# Shaping a minibinder against glutathione S-transferase

The starting design is a 64-residue minibinder that lays its strands and a helix against a glutathione S-transferase from Pseudomonadota.

Target sequence: MRARMALEYAGIAAEIYEISLKDKPAHLLQVSPKATVPVLVLPEGKVIDQSLEIMHWALRQQDPDGWLNTDHELTQTLIAENDGSFKQALDKYKYAIRFPERPAEIYRKQGELFLQKLEARLNVSVFLLQDRPTLADIAIFPFVRQFATVDSIWFDSSEYLKLKVWLKRLVESELFKQVMEKQTHHETV

Starting binder: MIRFPLDEDDILLFIIVRDGDKTYLIVEKPDGIIYEELVYVLPEPDISAEEAIDSFFEWLRENN

Predicted complex (target, then binder):
Amino acid sequence: MRARMALEYAGIAAEIYEISLKDKPAHLLQVSPKATVPVLVLPEGKVIDQSLEIMHWALRQQDPDGWLNTDHELTQTLIAENDGSFKQALDKYKYAIRFPERPAEIYRKQGELFLQKLEARLNVSVFLLQDRPTLADIAIFPFVRQFATVDSIWFDSSEYLKLKVWLKRLVESELFKQVMEKQTHHETV
Amino acid sequence: MIRFPLDEDDILLFIIVRDGDKTYLIVEKPDGIIYEELVYVLPEPDISAEEAIDSFFEWLRENN
Repeated sequence: MRARMALEYAGIAAEIYEISLKDKPAHLLQVSPKATVPVLVLPEGKVIDQSLEIMHWALRQQDPDGWLNTDHELTQTLIAENDGSFKQALDKYKYAIRFPERPAEIYRKQGELFLQKLEARLNVSVFLLQDRPTLADIAIFPFVRQFATVDSIWFDSSEYLKLKVWLKRLVESELFKQVMEKQTHHETV
Repeated sequence: MIRFPLDEDDILLFIIVRDGDKTYLIVEKPDGIIYEELVYVLPEPDISAEEAIDSFFEWLRENN
């Protein structure tokens, strides 16, 4: 999501292909006959660093609204916490059945440490760093969106009032709508 | 290690971006509730879309 938003924002052309695993093109999906539900294990740092690398690459091409024109050190600190401890808590919360040693609510509480920091910042400004979107907002909000959807009843009833408004603004933004529209349109492989 | 769970009912988006030196392959699950994104860097700047997508599934097979 965050890499695609930066690509769309910077006006960078991308090739998009949609593949349904149930419609398995035979030459693409001779994947292990042992699993009907494949489990992909990736180094967390490699995956996260690559998407942020794409965001920075896209913004070096064009940055029309100045997403980089803000406190660089604070931006890096917030994104590092998002990509580190928050992402780890989020993954356990999303996939709590795979981490049965604790109730899902324990993993949610671990993620709330970061949500509380975001809420505090949103009491100071409309977006995380300023009254306009910057890189931190775009890099972080897709993960907060995922967190909110794990238990939407809980999130909607929570005391994170500024976070809810902030998330709604980003989800309803023209940029996010454009990215999501392209997600529902595809080229045949 | 973080897991990217796949289901036989999943739809995957493959987004290909070329940097002149290398190819970025972004793999996403386009569900509106849970959203997953993986990024691979491929050393071939002119790798075909089919070859890029095949390399993901080969990697997936080797790691399952």

The binder's second strand pairs backbone to backbone with target Glu15, Tyr17 and Ile19. Its helix covers target Leu28 and Val31, while its third and fourth strands reach target Met1, Arg4 and Ile54. However plausible, all structures and binding effects here are computed, not measured.

Each trial mutates the best binder so far, called the working design.

## Trial 1

Problem: Does the Glu8→Gln + Ile34→Leu + Leu60→Phe variant hold onto the target as well as before?

Solution: Yes, about as well in the prediction, so the working design stays. Loop position 8 bonds to target Lys22 through its backbone, which glutamine does too. Position 34 has little contact either way, and helix position 60 leaves target Val31 and Leu40 as the pose shifts.

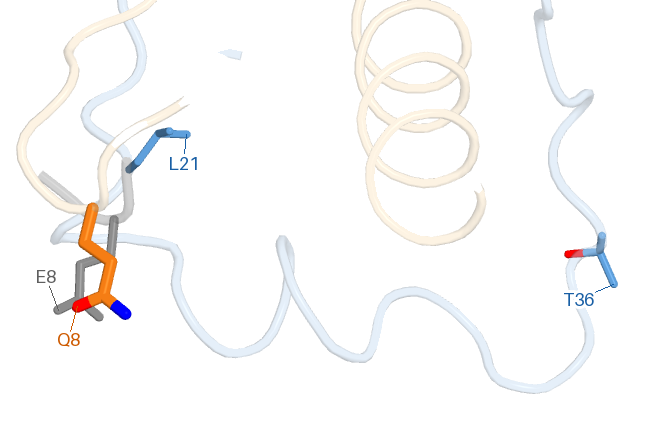
Glu8→Gln, with the old side chain gray, the new one orange, and target Leu21 and Thr36 blue. Only one of the repeated predictions is pictured each time, with dashes for its possible hydrogen bonds; some don't hold up in repeat predictions, and the text doesn't count them.

## Trial 2

Problem: Is Leu13→Phe + Glu37→Gln + Leu60→Phe an improvement over the working design?

Solution: No, it is a predicted step backward. Strand position 13 still rests on target Glu18 and Gln183, but position 37 loses its hydrogen bond to the target's Met1 backbone, and position 60 disengages. Since Leu60→Phe was tolerated in trial 1, the missing carboxylate is a likelier cause.

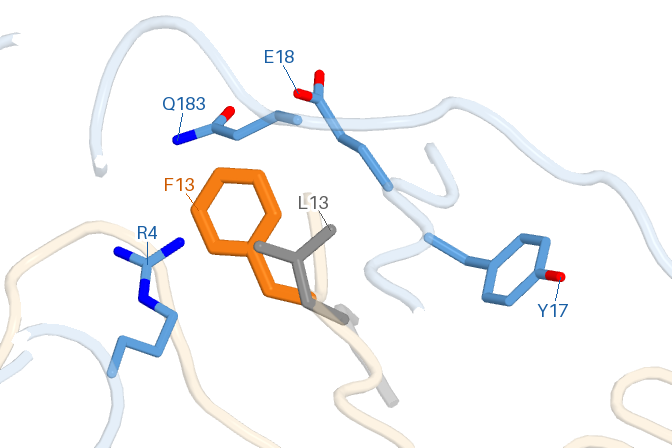
Leu13→Phe beside target Glu18 and Gln183.

## Trial 3

Problem: How would you characterise the effect of Phe14→Met + Ile15→Ser + Tyr35→Gln on binding?

Solution: Unfavourable: modelled binding suffers. Methionine preserves the second strand's contacts with target Tyr17 and Ile19, but the small, polar serine hardly reaches target Arg4 and Ile16. Loop position 35 also loses target Met1, so reduced packing may be responsible.

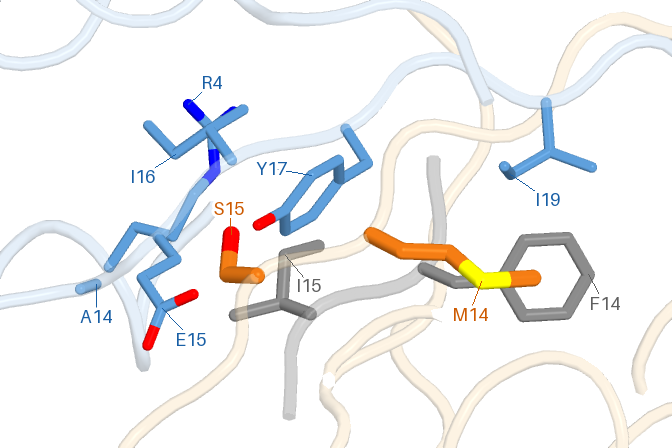
Phe14→Met + Ile15→Ser near target Arg4, Ile16, Tyr17 and Ile19.

## Trial 4

Problem: Phe14→Tyr + Lys22→Leu + Pro30→Leu: keep or toss?

Solution: Toss; predicted binding worsens sharply, and no reliable pose emerges. In the working design, binder Phe14 lies against target Ile19, binder Pro30 bonds through its backbone to target Gln183, and binder Lys22 has no lasting partner. An added hydroxyl or a loosened loop could be disruptive.

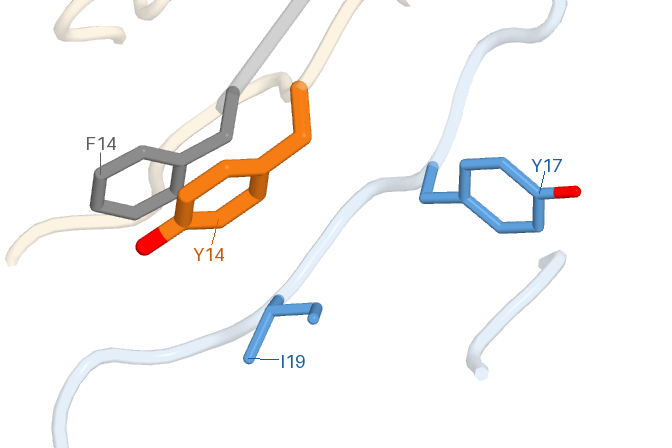
Phe14→Tyr with target Tyr17 and Ile19.

## Trial 5

Problem: Imagine the working design with only Pro5→Glu + Glu36→Asp changed. How would its affinity compare?

Solution: Expected affinity is comparable, and neither mutation is kept. In a shifted pose, first-strand position 5 trades packing on target Tyr95 for a salt bridge with target Arg98. The shorter acid at 36 pairs with target Lys87 instead of Lys94. These exchanges appear to balance.

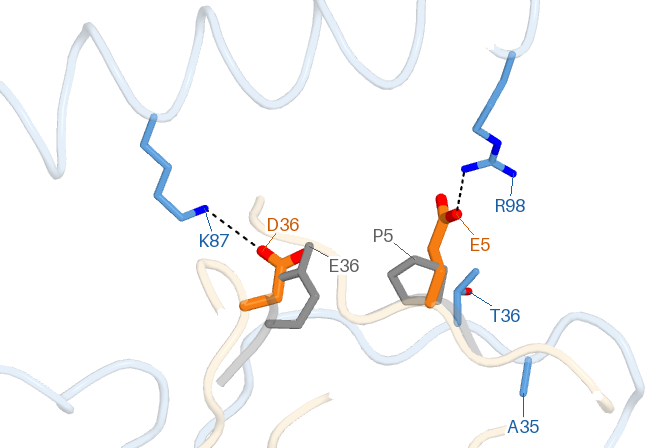
Pro5→Glu + Glu36→Asp near target Lys87 and Arg98, with the old binder overlaid on the new pose.

## Trial 6

Problem: Does the Arg3→Gln + Glu28→Pro variant hold on as well as before?

Solution: No, it is predicted to hold on far less well. Position 3 slips off target Val39 and Val41. Position 28 loses its salt bridge with target Arg4 and its hydrogen bond to target Met1. Proline, lacking a backbone NH, may also disturb the third strand.

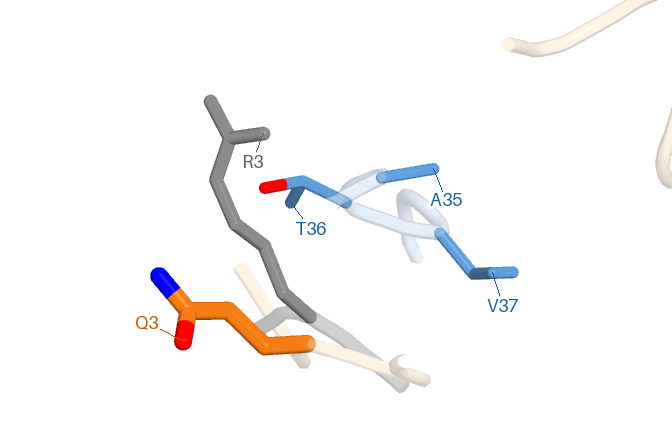
Arg3→Gln near target Ala35 and Val37, with the old binder overlaid on the new pose.

## Trial 7

Problem: Does Phe14→Tyr + Asp19→Glu + Ile33→Met improve on the working design?

Solution: No, it is a large computed step backward, with no dependable pose. At stake are binder Asp19's hydrogen bond to target Trp57 and binder Ile33's to target Thr149. Tyrosine at 14 recurs from trial 4, which casts suspicion on it without isolating it.

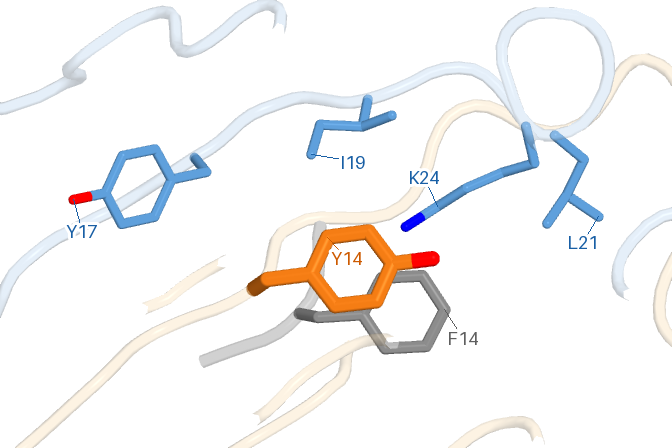
Phe14→Tyr among target Tyr17, Ile19, Leu21 and Lys24.

## Trial 8

Problem: What is the effect of Arg18→Glu + Glu37→Ala + Phe57→Glu on binding?

Solution: Very unfavourable: predicted binding suffers badly, and the binder cannot be placed with confidence. Each mutation could plausibly hurt. Position 18 reverses the charge that pairs with target Glu15, alanine lacks the group that bonds to target Met1, and helix position 57 brings an acid to nonpolar target Leu21, Leu28 and Val31.

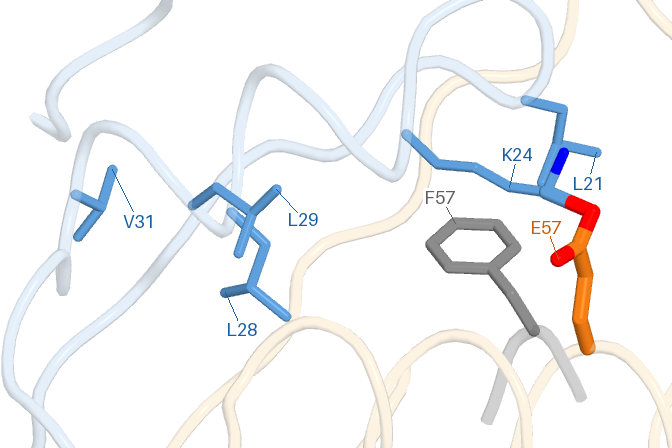
Phe57→Glu with target Leu21, Leu28 and Val31.

## Trial 9

Problem: Met1→Phe + Leu12→Val + Glu36→Gln: keep or toss?

Solution: Toss; modelled binding worsens. The terminal phenylalanine settles on target Val41, and valine maintains the strand's contacts with target Ile19 and Leu21. The likelier cost is at 36, where neutral glutamine gives up the salt bridge to target Lys94 and the hydrogen bond to target Tyr95.

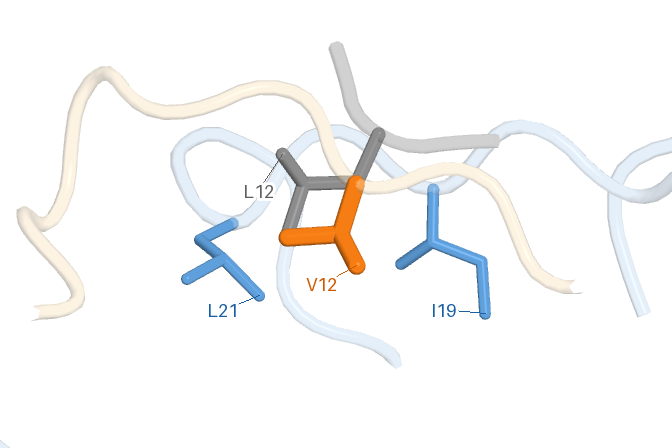
Leu12→Val beside target Ile19 and Leu21.

## Trial 10

Problem: Suppose the binder differs only by Leu6→Tyr + Asp9→His + Asn64→Gly. How would its affinity compare?

Solution: Predicted affinity is lower. Tyrosine finds a hydrogen bond to target Ser32, but position 6 loses its backbone pairing with target Pro38, perhaps because the ring displaces the first strand. Loop positions 9 and 64 lose only glancing contacts.

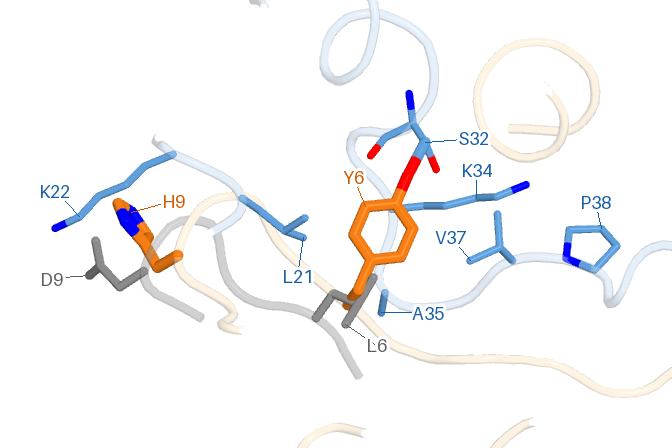
Leu6→Tyr + Asp9→His near target Leu21, Lys22, Ser32 and Pro38.

## Trial 11

Problem: Does the Tyr35→Glu + Asp54→Asn variant hold on as well as before?

Solution: Yes, and even better by prediction, so it becomes the working design. As the pose shifts, helix position 54 moves from a marginal contact to lying against target Leu28 and bonding to the target's Leu29 backbone. Asparagine's amide can donate a hydrogen bond, unlike aspartate's carboxylate. That may outweigh position 35's lost packing on target Met1 and Gln146, though neither mutation is tested alone.

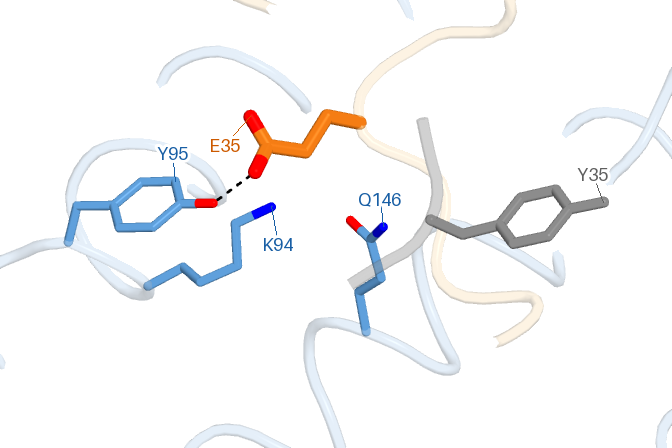
Tyr35→Glu near target Lys94, Tyr95 and Gln146, with the old binder overlaid on the new pose.

## Trial 12

Problem: Is Ile15→Leu + Ile53→Pro an improvement over the working design?

Solution: No, predicted binding falls steeply. Leucine keeps target Arg4 and adds target Ile16, while position 53 exchanges target Tyr17 and Leu28 for Ile19. Proline within the binder's helix probably distorts it, which would explain more than the contacts do.

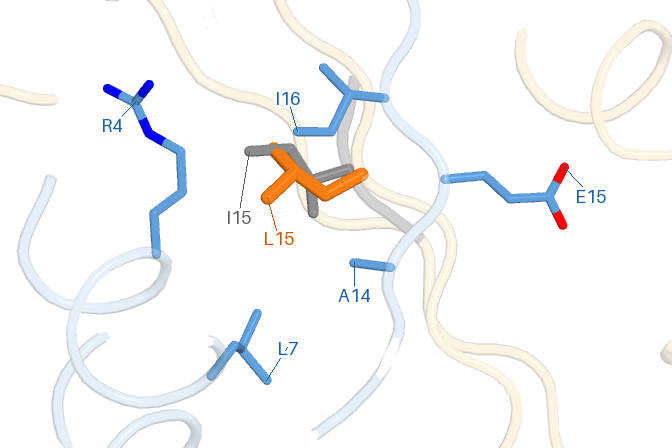
Ile15→Leu beside target Arg4 and Ile16.

## Trial 13

Problem: How would you characterise the effect of Tyr24→Gln + Ile34→Leu + Asn54→Lys?

Solution: Unfavourable: computed binding suffers. Lysine still lies on target Leu28 and bonds to the target's His27 backbone, and position 34 has little contact to lose. The clearest loss is the third strand's aromatic ring at 24, whose packing on target Ile54 and Trp57 glutamine does not reproduce.

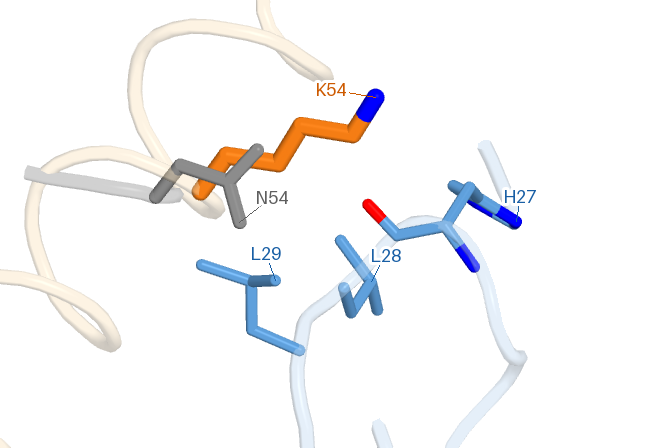
Asn54→Lys beside target His27, Leu28 and Leu29.

## Trial 14

Problem: Phe14→Trp + Arg18→Leu + Glu50→Lys: keep or toss?

Solution: Toss; expected binding is much worse, and the pose becomes uncertain. Tryptophan may be too bulky beside target Ile19, leucine cannot form a salt bridge with target Glu15, and lysine reverses the charge next to target His27. Their shares cannot be separated.

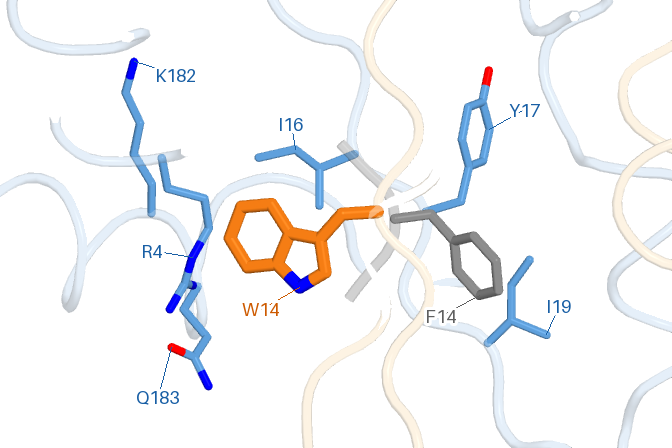
Phe14→Trp with target Ile16, Tyr17 and Ile19.

## Trial 15

Problem: Imagine the working design carrying Pro30→Glu + Glu35→Tyr + Asn54→Asp. How would its affinity compare?

Solution: Modelled affinity is lower. This undoes trial 11 and adds a loop acid near target Glu18, where repulsion is likely. Tyrosine regains target Met1 and Gln146, but aspartate lets go of target Leu28 and Leu29. Richer contacts at 35 apparently do not compensate.

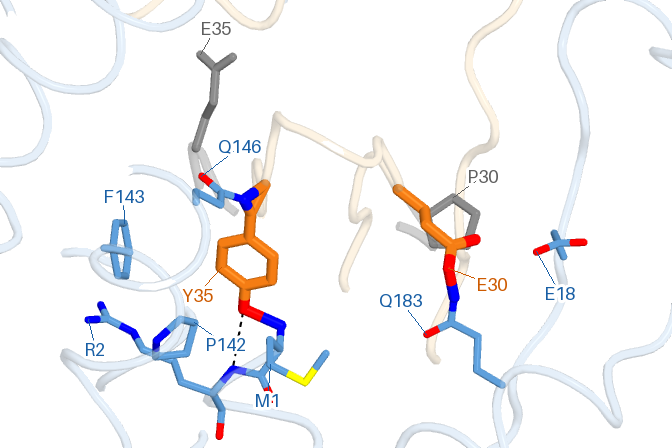
Pro30→Glu + Glu35→Tyr near target Met1, Glu18, Phe143 and Gln146.

## Trial 16

Problem: Does the Ile11→Phe + Ala49→Pro + Phe57→Leu variant hold on as well as before?

Solution: No, its predicted hold is weaker. Positions 11 and 49 keep their partners, but the smaller leucine at 57 only skims the patch of target Leu21, Lys24, Leu29 and Val31. That surface seems to need the ring's reach.

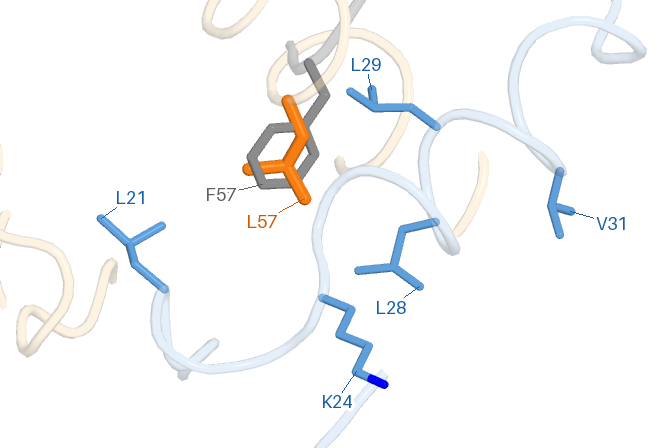
Phe57→Leu facing target Leu21, Lys24, Leu29 and Val31.

## Trial 17

Problem: Is Leu6→Ile + Asp7→Glu + Ile34→Tyr an improvement over the working design?

Solution: Yes, a predicted improvement, and all three mutations carry forward. Tyrosine lets loop position 34 rest on target Tyr95, an aromatic contact that neither isoleucine nor leucine achieved. Nearby, binder Ile33 gains target Val150, and binder Glu35 forms a salt bridge with target Arg145. Positions 6 and 7 merely brush the target, so tyrosine is a plausible but unproven source of the gain.

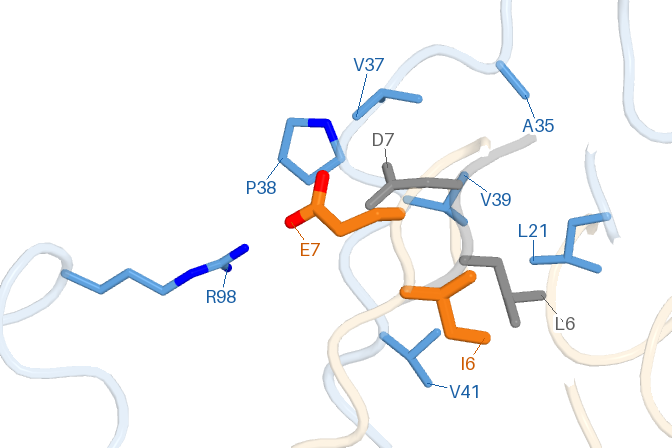
Leu6→Ile + Asp7→Glu near target Leu21 and Arg98.

## Trial 18

Problem: What is the effect of Glu28→Trp + Gly32→Leu + Leu60→Ile on binding?

Solution: Favourable: predicted binding improves, and all three are kept. Position 28 gives up its salt bridge, but the broad indole spreads across target Met1, Arg4, Met180 and Gln183, offering packing that proline did not. Isoleucine at 60 meets target Val37, while leucine at 32 stays peripheral. Binder Glu35 loses target Arg145 as the binder's ends gain hydrogen bonds to target Val39 and Thr36, so the benefit may be shared.

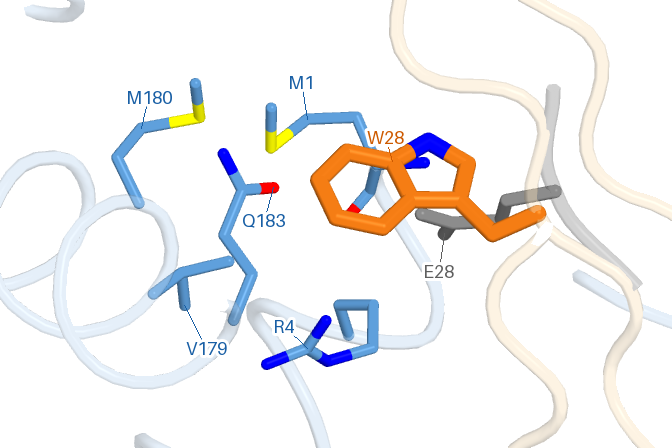
Glu28→Trp among target Met1, Arg4, Met180 and Gln183.

## What this target wants

The best design comes from trial 18, with a confidently modelled interface and far better predicted binding than the start. It carries Leu6→Ile + Asp7→Glu + Glu28→Trp + Gly32→Leu + Ile34→Tyr + Tyr35→Glu + Asp54→Asn + Leu60→Ile.

Final binder: MIRFPIEEDDILLFIIVRDGDKTYLIVWKPDLIYEEELVYVLPEPDISAEEAINSFFEWIRENN

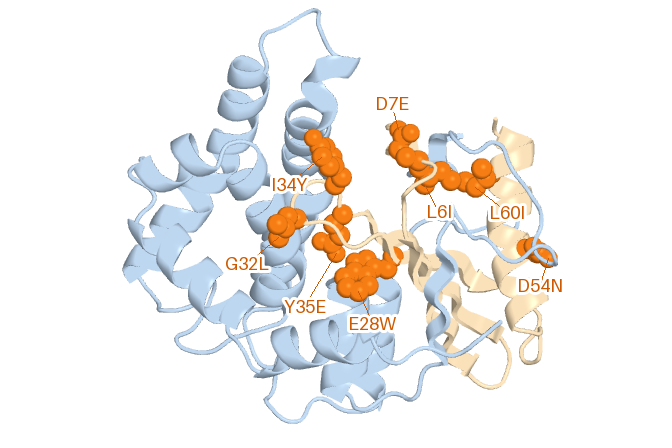
The final complex, with the target pale blue, the binder pale orange and the mutated side chains as orange spheres.

Because mutations always came in groups, each position's preference is an inference. The predictions favour a largely nonpolar strand at binder positions 12 to 16, paired with target Glu15 to Ile19, with phenylalanine at 14 and isoleucine at 15. They favour aromatic rings at binder position 24 against target Trp57, at 28 against target Met1 and Met180, at 34 against target Tyr95, and at 57 against target Leu21 and Val31.

Among polar groups, they favour binder Arg18 opposite target Glu15, an acid at 36 near a target lysine, glutamate at 37 for the backbone around target Met1, and asparagine at 54 for that of target Leu29. They argue against enlarging binder Phe14, shrinking or charging binder Phe57, removing those paired charges, placing an acid near target Glu18, and putting proline at binder strand position 28 or helix position 53.